# Designing a minibinder against 2-deoxyglucose-6-phosphate phosphatase

The target is 2-deoxyglucose-6-phosphate phosphatase from Brevibacterium: MEFSGVLWDMDGTIVDTEPYWIEAEHRLTAEFGLPWSQEDGLKLVGNALTVSAQVFIDLGVPLEPLEIINRLTRDVIAQVQERVPFRPGVRELFAQLREAGIPSAMVTMSFRPLADAVVASLPEGTFDAVITGDEVQHGKPHPEPYEVGAKALGLRPQECIAIEDSLNGALSASSAGAHTLVVPCHVDIPEDPRWSIAQSLEGLSLAEFQRAAIARQSQ

The starting design, a 90-residue minibinder: MRKFTLEDMKKFFKRFKKKYEKDGDDDKEDFYKLVRKEYKEFAKEEGLEELPDDFEFQFFLQFIRFMYRRSRNGDFDDDDAVDDFFEYRR

The predicted pose of the binder on its target:
Amino acid sequence: MEFSGVLWDMDGTIVDTEPYWIEAEHRLTAEFGLPWSQEDGLKLVGNALTVSAQVFIDLGVPLEPLEIINRLTRDVIAQVQERVPFRPGVRELFAQLREAGIPSAMVTMSFRPLADAVVASLPEGTFDAVITGDEVQHGKPHPEPYEVGAKALGLRPQECIAIEDSLNGALSASSAGAHTLVVPCHVDIPEDPRWSIAQSLEGLSLAEFQRAAIARQSQ
Amino acid sequence: MRKFTLEDMKKFFKRFKKKYEKDGDDDKEDFYKLVRKEYKEFAKEEGLEELPDDFEFQFFLQFIRFMYRRSRNGDFDDDDAVDDFFEYRR
């Protein structure tokens, strides 16, 4: 294989938790008799939870920002524990990588409890490392998260394929020097020489995955 | 005793950073040990309720370590770093 490890973004790449966040938001607002539509929930996508918490406070939720964040997060974790919202092809690709002896690391800016819930849902040893935001001085789009992820596997970024769904993530991974494959989830990502785009991981063999991510002639 | 807020987390962080600025060791378990030690004293002094369970305390530990590591950047802003910590929907 032309790569020795895989670096995985979590949200939007391994799992799609947005429906779970929207459901948690419905439950939160319903507790206080307040309206909350799916359109309202979709407007929060991409916002920091502190910003989202202020939206609920402005709507009339009588809680401190941290309590709102804790309630939503606990709800989402409980939903993930009941049923993990894997994106298509992810589990199948993990199984192929494990059979080939190719290590994976998770590289997420998210906090550890949610990442741990996703890790716990996969066979033991699926990830050799889990890098969260508290492991780095600079978050995405800075290259550091993917540099740390590759180092945790004992690899250089150039020996890795990174999988992302976001512009900031793609910039982070490509700047680190990883072969970057973008699989968009909720937002289209522009074509760029720094990364490849696949519409899905579903049905990809390892050879097809490699070709999708490292399809360039030597340059 | 009163509930622990995001502002209490920031106040604790500023106190913690000032006291341990020169420790330099980024070993996660040693760092968490220091945070646990200092939180017990801080909560008592501030009249805060104990952190209620393992989830909230793990969250707090990760937050403090995140803030500490980010505070080494030359243009650190604690409100920006707080927003960055909670930006996992990206």
């Amino acid at each position: 294989m032309e790569f020795s490890g895989v670096l995985w973004d979590m949200d939007g790449t391994i799992v799609d938790t947005e429906p779970y966040w929207i459901e948690a938001e419905h439950r939160l607002t319903a507790e206080f008799g307040l309206p909350w539509s799916q359109e309202d929930g979709l407007k929060l996508v991409g916002n920091a939870l502190t910003v989202s918490a202020q939206v609920f406070i402005d709507l009339g939720v009588p809680l401190e920002p941290l309590e709102i964040i804790n309630r939503l997060t606990r709800d989402v974790i409980a939903q993930v524990q009941e049923r993990v919202p894997f994106r298509p092809g992810v589990r199948e690709l993990f199984a192929q990588l494990r059979e080939a002896g190719i290590p994976s690391a998770m590289v997420t800016m998210s906090f550890r409890p949610l990442a741990d819930a996703v890790v716990a849902s996969l066979p033991e040893g699926t990830f050799d490392a889990v890098i969260t935001g508290d492991e780095v001085q600079h978050g995405k789009p800075h290259p550091e998260p993917y540099e740390v992820g590759a180092k945790a596997l004992g690899l250089r970024p150039q020996e890795c394929i990174a999988i992302e769904d976001s512009l900031n993530g793609a910039l982070s991974a490509s700047s680190a020097g990883a072969h970057t494959l973008v699989v968009p989830c909720h937002v289209d990502i522009p074509e760029d020489p720094r990364w490849s785009i696949a519409q899905s991981l579903e049905g990809l063999s390892l050879a097809e995955f490699q070709r999708a991510a490292i399809a360039r002639q030597s340059q | 005793m009163r509930k622990f807020t995001l502002e209490d987390m920031k106040k604790f962080f500023k106190r913690f950073k000032k006291k341990y600025e020169k420790d330099g060791d980024d070993d996660k378990e040693d760092f968490y040990k220091l945070v646990r030690k200092e939180y017990k004293e801080f909560a008592k002094e501030e009249g805060l309720e104990e952190l209620p369970d393992d989830f909230e305390f793990q969250f707090f530990l990760q937050f403090i370590r995140f803030m500490y590591r980010r505070s080494r950047n030359g243009d650190f802003d604690d409100d920006d770093a707080v927003d960055d910590f909670f930006e996992y929907r990206r």

The structures and the verdicts on binding below are all computational predictions, and none has been tested by experiment.

## F55M + F85L

The first variant carried two mutations in the binder. F55, on helix 3, packed against the target's T73, R74, I77, F111 and P113. F85, on helix 4, packed against target F111. Both mutations replaced an aromatic ring with an aliphatic or thioether side chain.

Predicted binding was strongly reduced, and the starting design remained the baseline. The model gave no reliable placement for M55 or L85, so their new contacts can't be read. Losing two rings from a greasy surface probably hurt, but the pair doesn't tell us which loss mattered more.

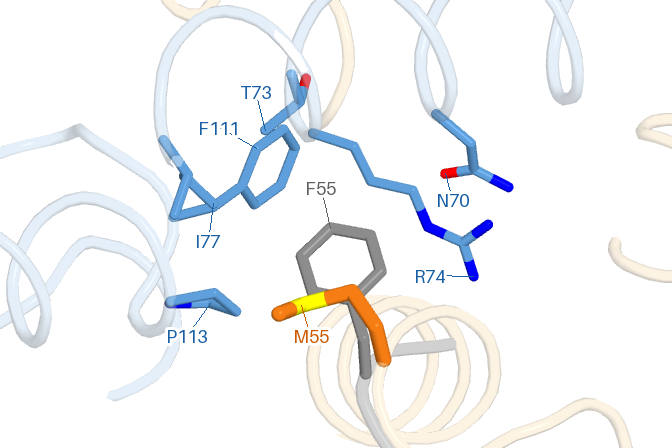
Close-up of F55M, with the old side chain in gray, the new one in orange and target residues N70, T73, R74, I77, F111 and P113 in blue. Throughout, dashed lines are the polar contacts of just the one model drawn; the discussion ignores those that don't recur across predictions.

## F59M

Next came a single mutation one helical turn further along helix 3. In the baseline, binder F59 packed against the target's L66, I69 and F111. Methionine is also hydrophobic, but slimmer and more flexible.

This variant was favored by the calculation: predicted binding was improved, and F59M was carried into the baseline. M59 now packed against target P113 instead of the three earlier partners. Nearby, binder E56 gained packing on N70, while Q62 lost its hydrogen bond to the backbone of R112. A flexible side chain may simply have suited this spot better than a rigid ring.

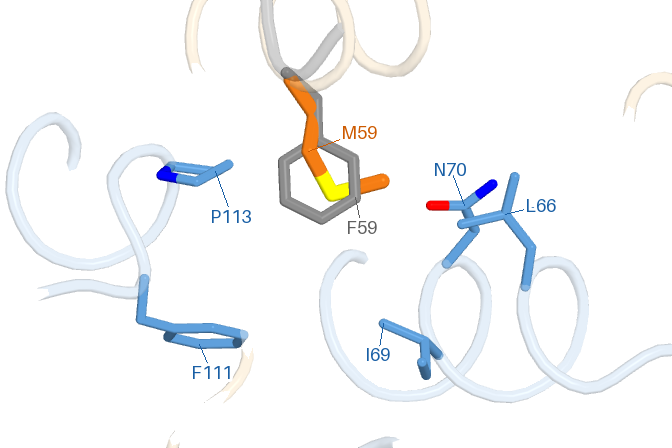
Close-up of F59M, with target residues L66, I69, N70, F111 and P113.

## R70M

Staying on helix 3, the next variant changed R70. This arginine's side chain hydrogen-bonded to the backbone of target G133 and V136, and it packed on Q137. Methionine kept much of the length but lost the charge.

The result was a large drop in predicted binding, and the baseline stayed as it was. M70 had only slight contact with Q137, and the whole pose shifted. Binder R65 also lost its salt bridge with target D134. The likely reason is that methionine's side chain can't replace arginine's hydrogen bonds to the target backbone.

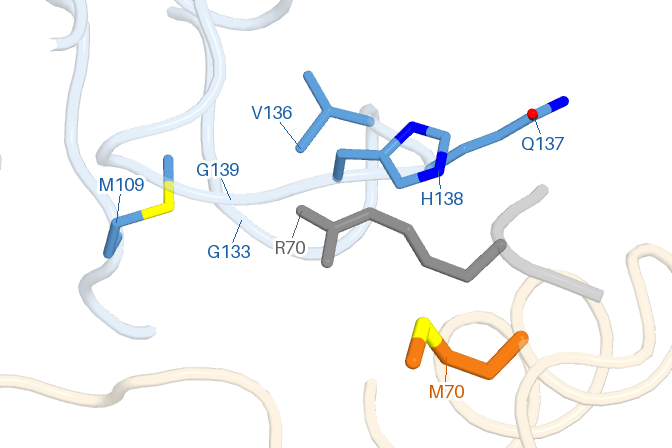
Close-up of R70M, with target residues M109, G133, V136, Q137, H138 and G139.

## M9L

On helix 1, binder M9 packed against target L66. The mutation to leucine swapped one hydrophobic side chain for another, more compact and branched.

Predicted binding was reduced, so M9 stayed in the baseline. Yet L9 still packed on L66, and binder K3 even gained a salt bridge with target E67. Elsewhere, binder F66 lost its packing on G133, and N73 lost a hydrogen bond to the backbone of Q137. The contacts pull both ways and don't settle why leucine did worse.

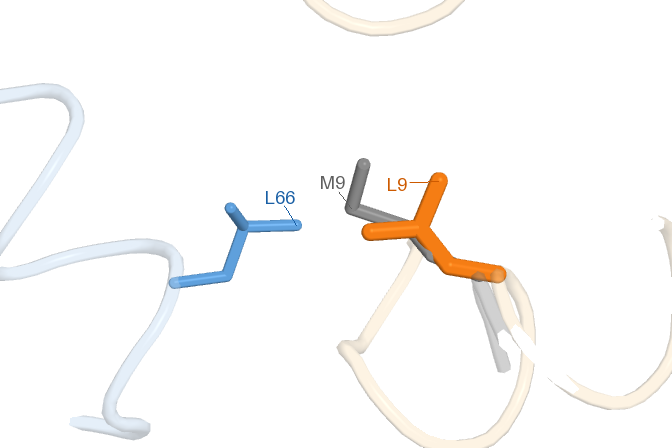
Close-up of M9L, with target residue L66.

## R89H

Near the binder's C-terminal end, in a loop, R89 packed on target D11 and formed a salt bridge with D165. Histidine is shorter, aromatic and much less reliably charged.

Predicted binding was essentially unchanged, and the baseline kept its arginine. H89 moved to a different patch, packing on target S110 and F111. The lost salt bridge may have been offset by this new packing, which would fit a position with some tolerance.

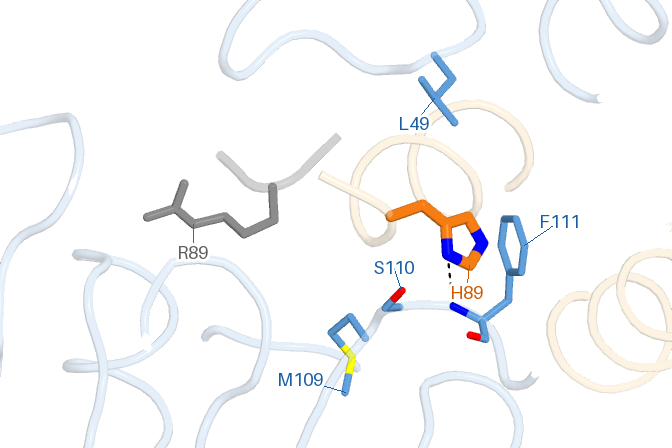
Close-up of R89H, with the old binder laid onto the new pose and target residues L49, M109, S110 and F111.

## Y88G

One residue earlier in the same loop, binder Y88 packed on target W21 and L49. Glycine removed the entire side chain.

Even so, the calculation favored the change. Predicted binding was improved, and Y88G joined the baseline. G88 made only marginal contact with target M109 and S110, while binder K3 gained a salt bridge with E67 and Q58 gained packing on P113. The local contacts don't explain a gain by themselves; perhaps the smaller, more flexible residue let the binder's tail settle more comfortably.

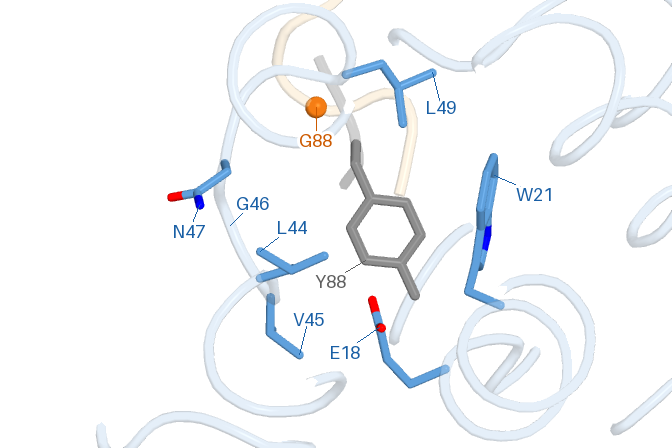
Close-up of Y88G, with target residues E18, W21, L44, V45, G46, N47 and L49.

## Q62E + R69L

This variant returned to helix 3 with two mutations. Binder Q62 packed on target R112 and D134, with hydrogen bonds to the R112 backbone and to D134. R69 had only light contact with D134, E135, V136 and Q137.

Predicted binding was strongly reduced, and the baseline was kept. E62 held its hydrogen bond to the R112 backbone but now placed a negative charge near negatively charged D134. L69 packed on E135 and Q137. Repulsion between E62 and D134 is a plausible contributor, although the pair leaves the share of R69L unknown.

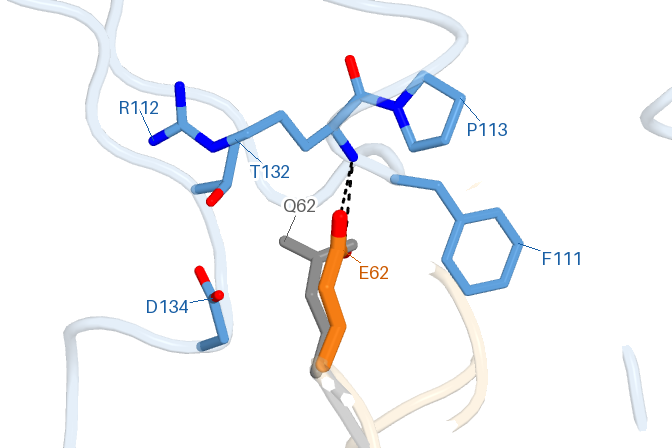
Close-up of Q62E, with target residues F111, R112, P113, T132 and D134.

## N73H + V82S

Here, one mutation sat in the loop after helix 3 and the other on helix 4. Binder N73 lightly touched target Q137 and H138, and V82 lightly touched T50.

The pair was heavily disfavored by the calculation, so neither mutation was carried forward. H73 actually gained a hydrogen bond to Q137 and packed on it, while S82 had no steady contact with the target. Swapping hydrophobic valine for polar serine could have cost something, but these contacts don't account for so large a drop.

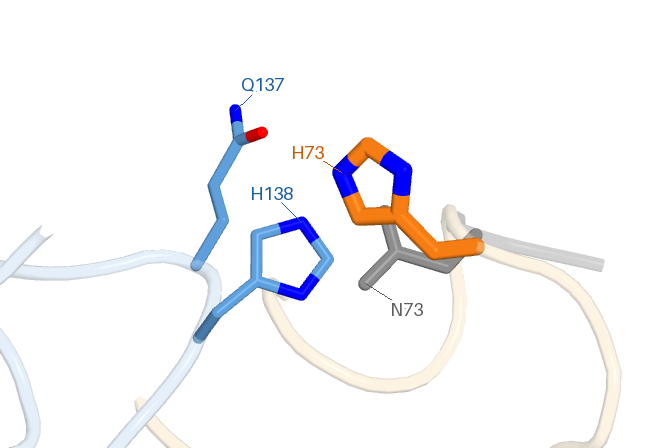
Close-up of N73H, with target residues Q137 and H138.

## F86L + R90L

Both mutations lay toward the binder's C-terminal end. F86, on helix 4, packed on target L49, T50, I69 and F111, and its backbone hydrogen-bonded with the backbone of L49. R90 packed on E18, W21 and L44, formed salt bridges with E18 and E25, and hydrogen-bonded to the backbone of G41.

Predicted binding fell sharply, and the baseline was unchanged. Neither leucine had a dependable predicted position. One mutation removed an aromatic ring and the other a positive charge facing two acidic residues, so either loss could have contributed.

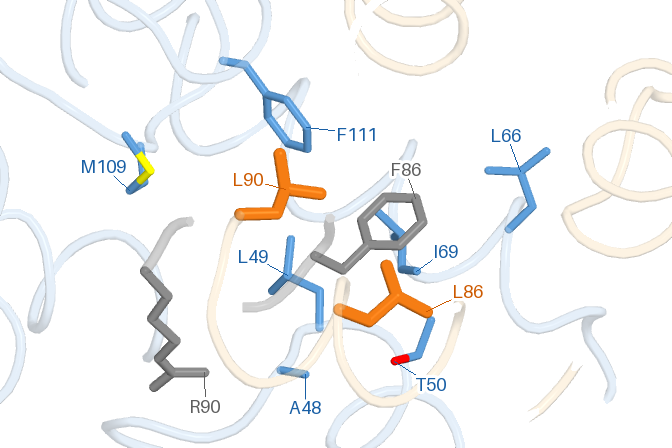
Close-up of R90L and F86L, with the variant laid onto the earlier design's pose and target residues A48, L49, T50, L66, I69, M109 and F111.

## F4L + F86Y

F86 came up again, this time changed to tyrosine and paired with a mutation in the N-terminal loop. Binder F4 had only faint contact with target L66, while F86 had the broad contacts just described.

Predicted binding was improved, and both mutations entered the baseline. L4 now packed on L66, perhaps a better match between two aliphatic side chains. Y86 kept its ring, its full set of packing partners and the backbone hydrogen bond with L49. Because the two changes were tested together, the gain can't be assigned to either one.

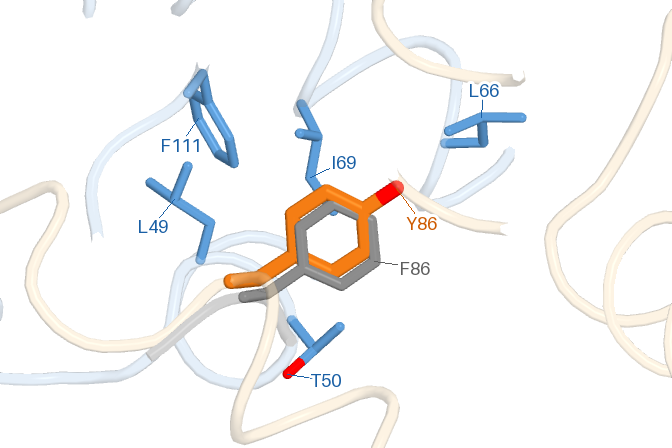
Close-up of F86Y, with target residues L49, T50, L66, I69 and F111.

## M9F

Binder M9, still packed on target L66, was next changed to phenylalanine, a bulkier aromatic residue.

Predicted binding was reduced, and methionine stayed in the baseline. F9 kept its contact with L66, but neighboring L4 lost its own. The larger ring may have crowded L4 away from their shared partner. Size can't be the whole story, though, since the more compact leucine had also done worse here.

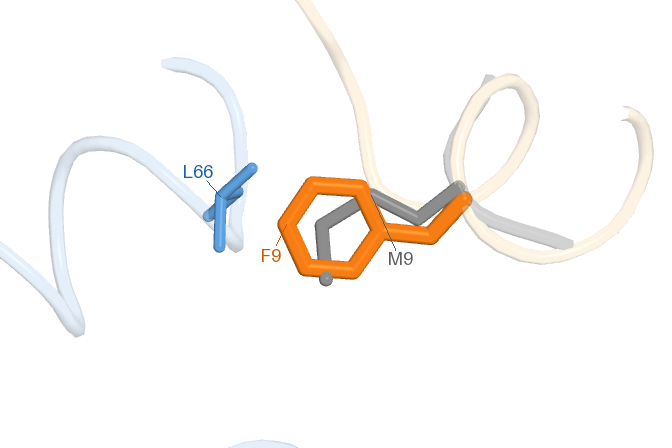
Close-up of M9F, with target residue L66.

## R69Y

R69 had appeared before only as half of a pair; here it changed alone. The arginine hydrogen-bonded to the backbone of target E135 and packed on E135 and V136.

Predicted binding was about the same, and the baseline kept R69. Y69 lost the hydrogen bond but packed on D134, E135 and V136. The broad aromatic side chain probably made up in packing what it gave up in polarity and charge.

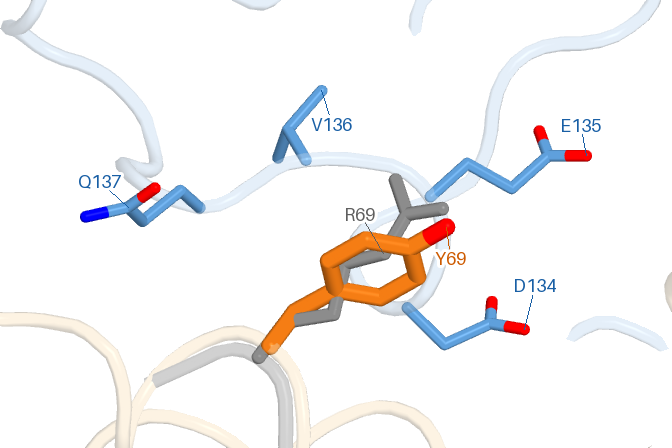
Close-up of R69Y, with target residues D134, E135, V136 and Q137.

## L4Q + G88I

This variant revisited two positions already changed in the baseline. Binder L4 packed on target L66, and G88 had no steady contact with the target.

The calculation strongly disfavored the pair, and the baseline held. Q4 had only weak contact with E64 and L66, whereas I88 gained packing on F111. Putting polar glutamine against hydrophobic L66 is a likely part of the cost, but the effect of G88I alone remains unknown.

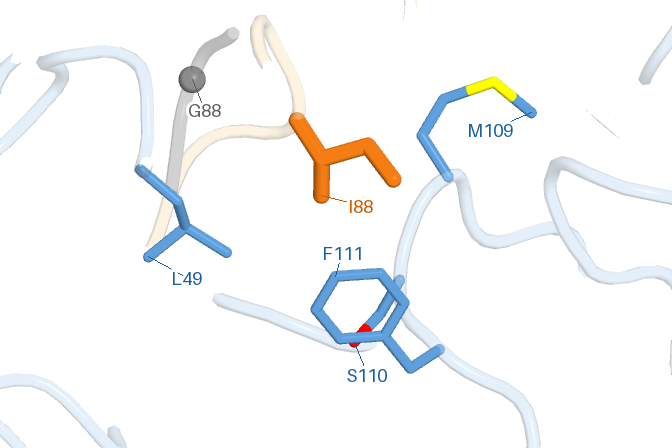
Close-up of G88I, with the old binder laid onto the new pose and target residues L49, M109, S110 and F111.

## N73D

In the current baseline, binder N73 hydrogen-bonded to the Q137 backbone and to the side chains of Q137 and H138. Aspartate is similar in size but negatively charged.

Predicted binding was unchanged to any meaningful degree, and N73 was retained. D73 kept only the hydrogen bond to H138, while binder Y32 gained one to D134. Keeping a polar partner for H138 may have been enough here.

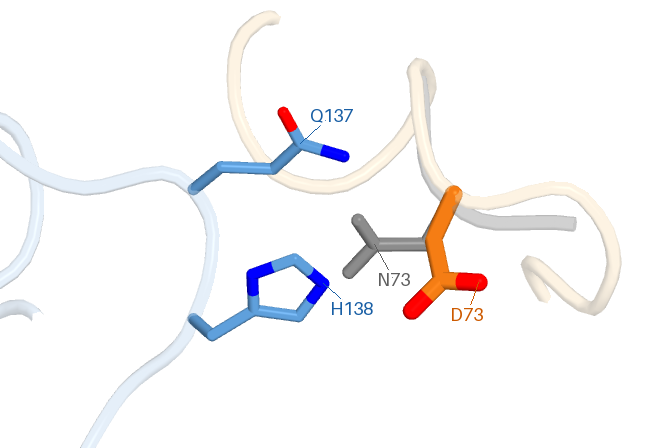
Close-up of N73D, with target residues Q137 and H138.

## M59F + N73G

This variant restored phenylalanine at position 59 and removed the side chain at 73. Binder M59 packed on target F111 and P113; N73 had the hydrogen bonds to Q137 and H138 described above.

Predicted binding was reduced, and the baseline stood. F59 packed on more residues, adding T73 and I77, while G73 had only a trace of contact with Q137. Glycine has no side chain to make N73's hydrogen bonds, a likely cost, though the pair doesn't isolate it.

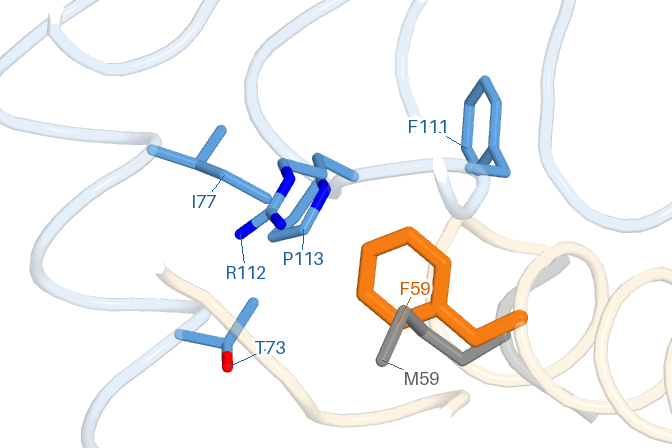
Close-up of M59F, with target residues T73, I77, F111, R112 and P113.

## The final design: F4L + F59M + F86Y + Y88G

The overall best was the baseline set by F4L + F86Y, which also carried F59M and Y88G. Its predicted binding was greatly improved over the starting design.

The final sequence: MRKLTLEDMKKFFKRFKKKYEKDGDDDKEDFYKLVRKEYKEFAKEEGLEELPDDFEFQMFLQFIRFMYRRSRNGDFDDDDAVDDFYEGRR

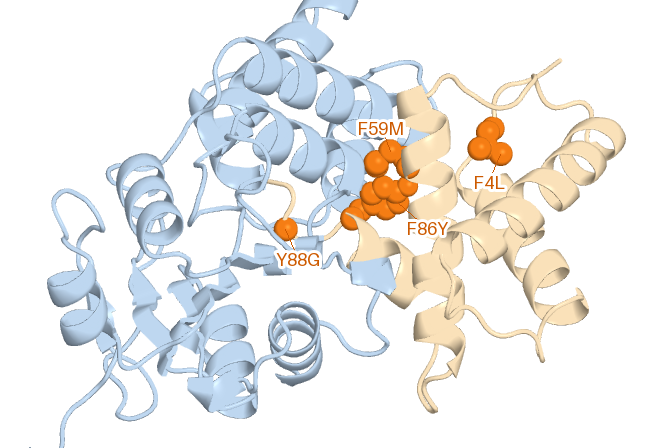
The whole final complex, with the target in pale blue, the binder in pale orange and the side chains that differ from the start as orange spheres.

## What this target wants from a binder

The predictions favor a hydrophobic core with charged and polar contacts around it. On the binder, F55, M59, F85 and Y86 covered the target's greasy surface around I69, I77, F111 and P113. Aromatic side chains looked valuable at 55, 85 and 86, though their replacements were tested only in pairs. Position 59 favored methionine over phenylalanine. Near target L66, methionine did best at position 9 and leucine suited position 4, where glutamine came with a large loss in a paired variant.

Along helix 3, R70 deserves protection: losing its charged, hydrogen-bonding side chain alone was very costly. Q62 is best left neutral near D134, although that warning comes from a pair. Position 69 accepted arginine or tyrosine, and position 73 accepted asparagine or aspartate. Position 89 tolerated histidine, and at 88 glycine was favored over tyrosine.

What the predictions advise against is trimming aromatic rings from the core, adding negative charge beside D134, and judging a mutation by its contact count alone. Several variants gained contacts and still lost predicted binding.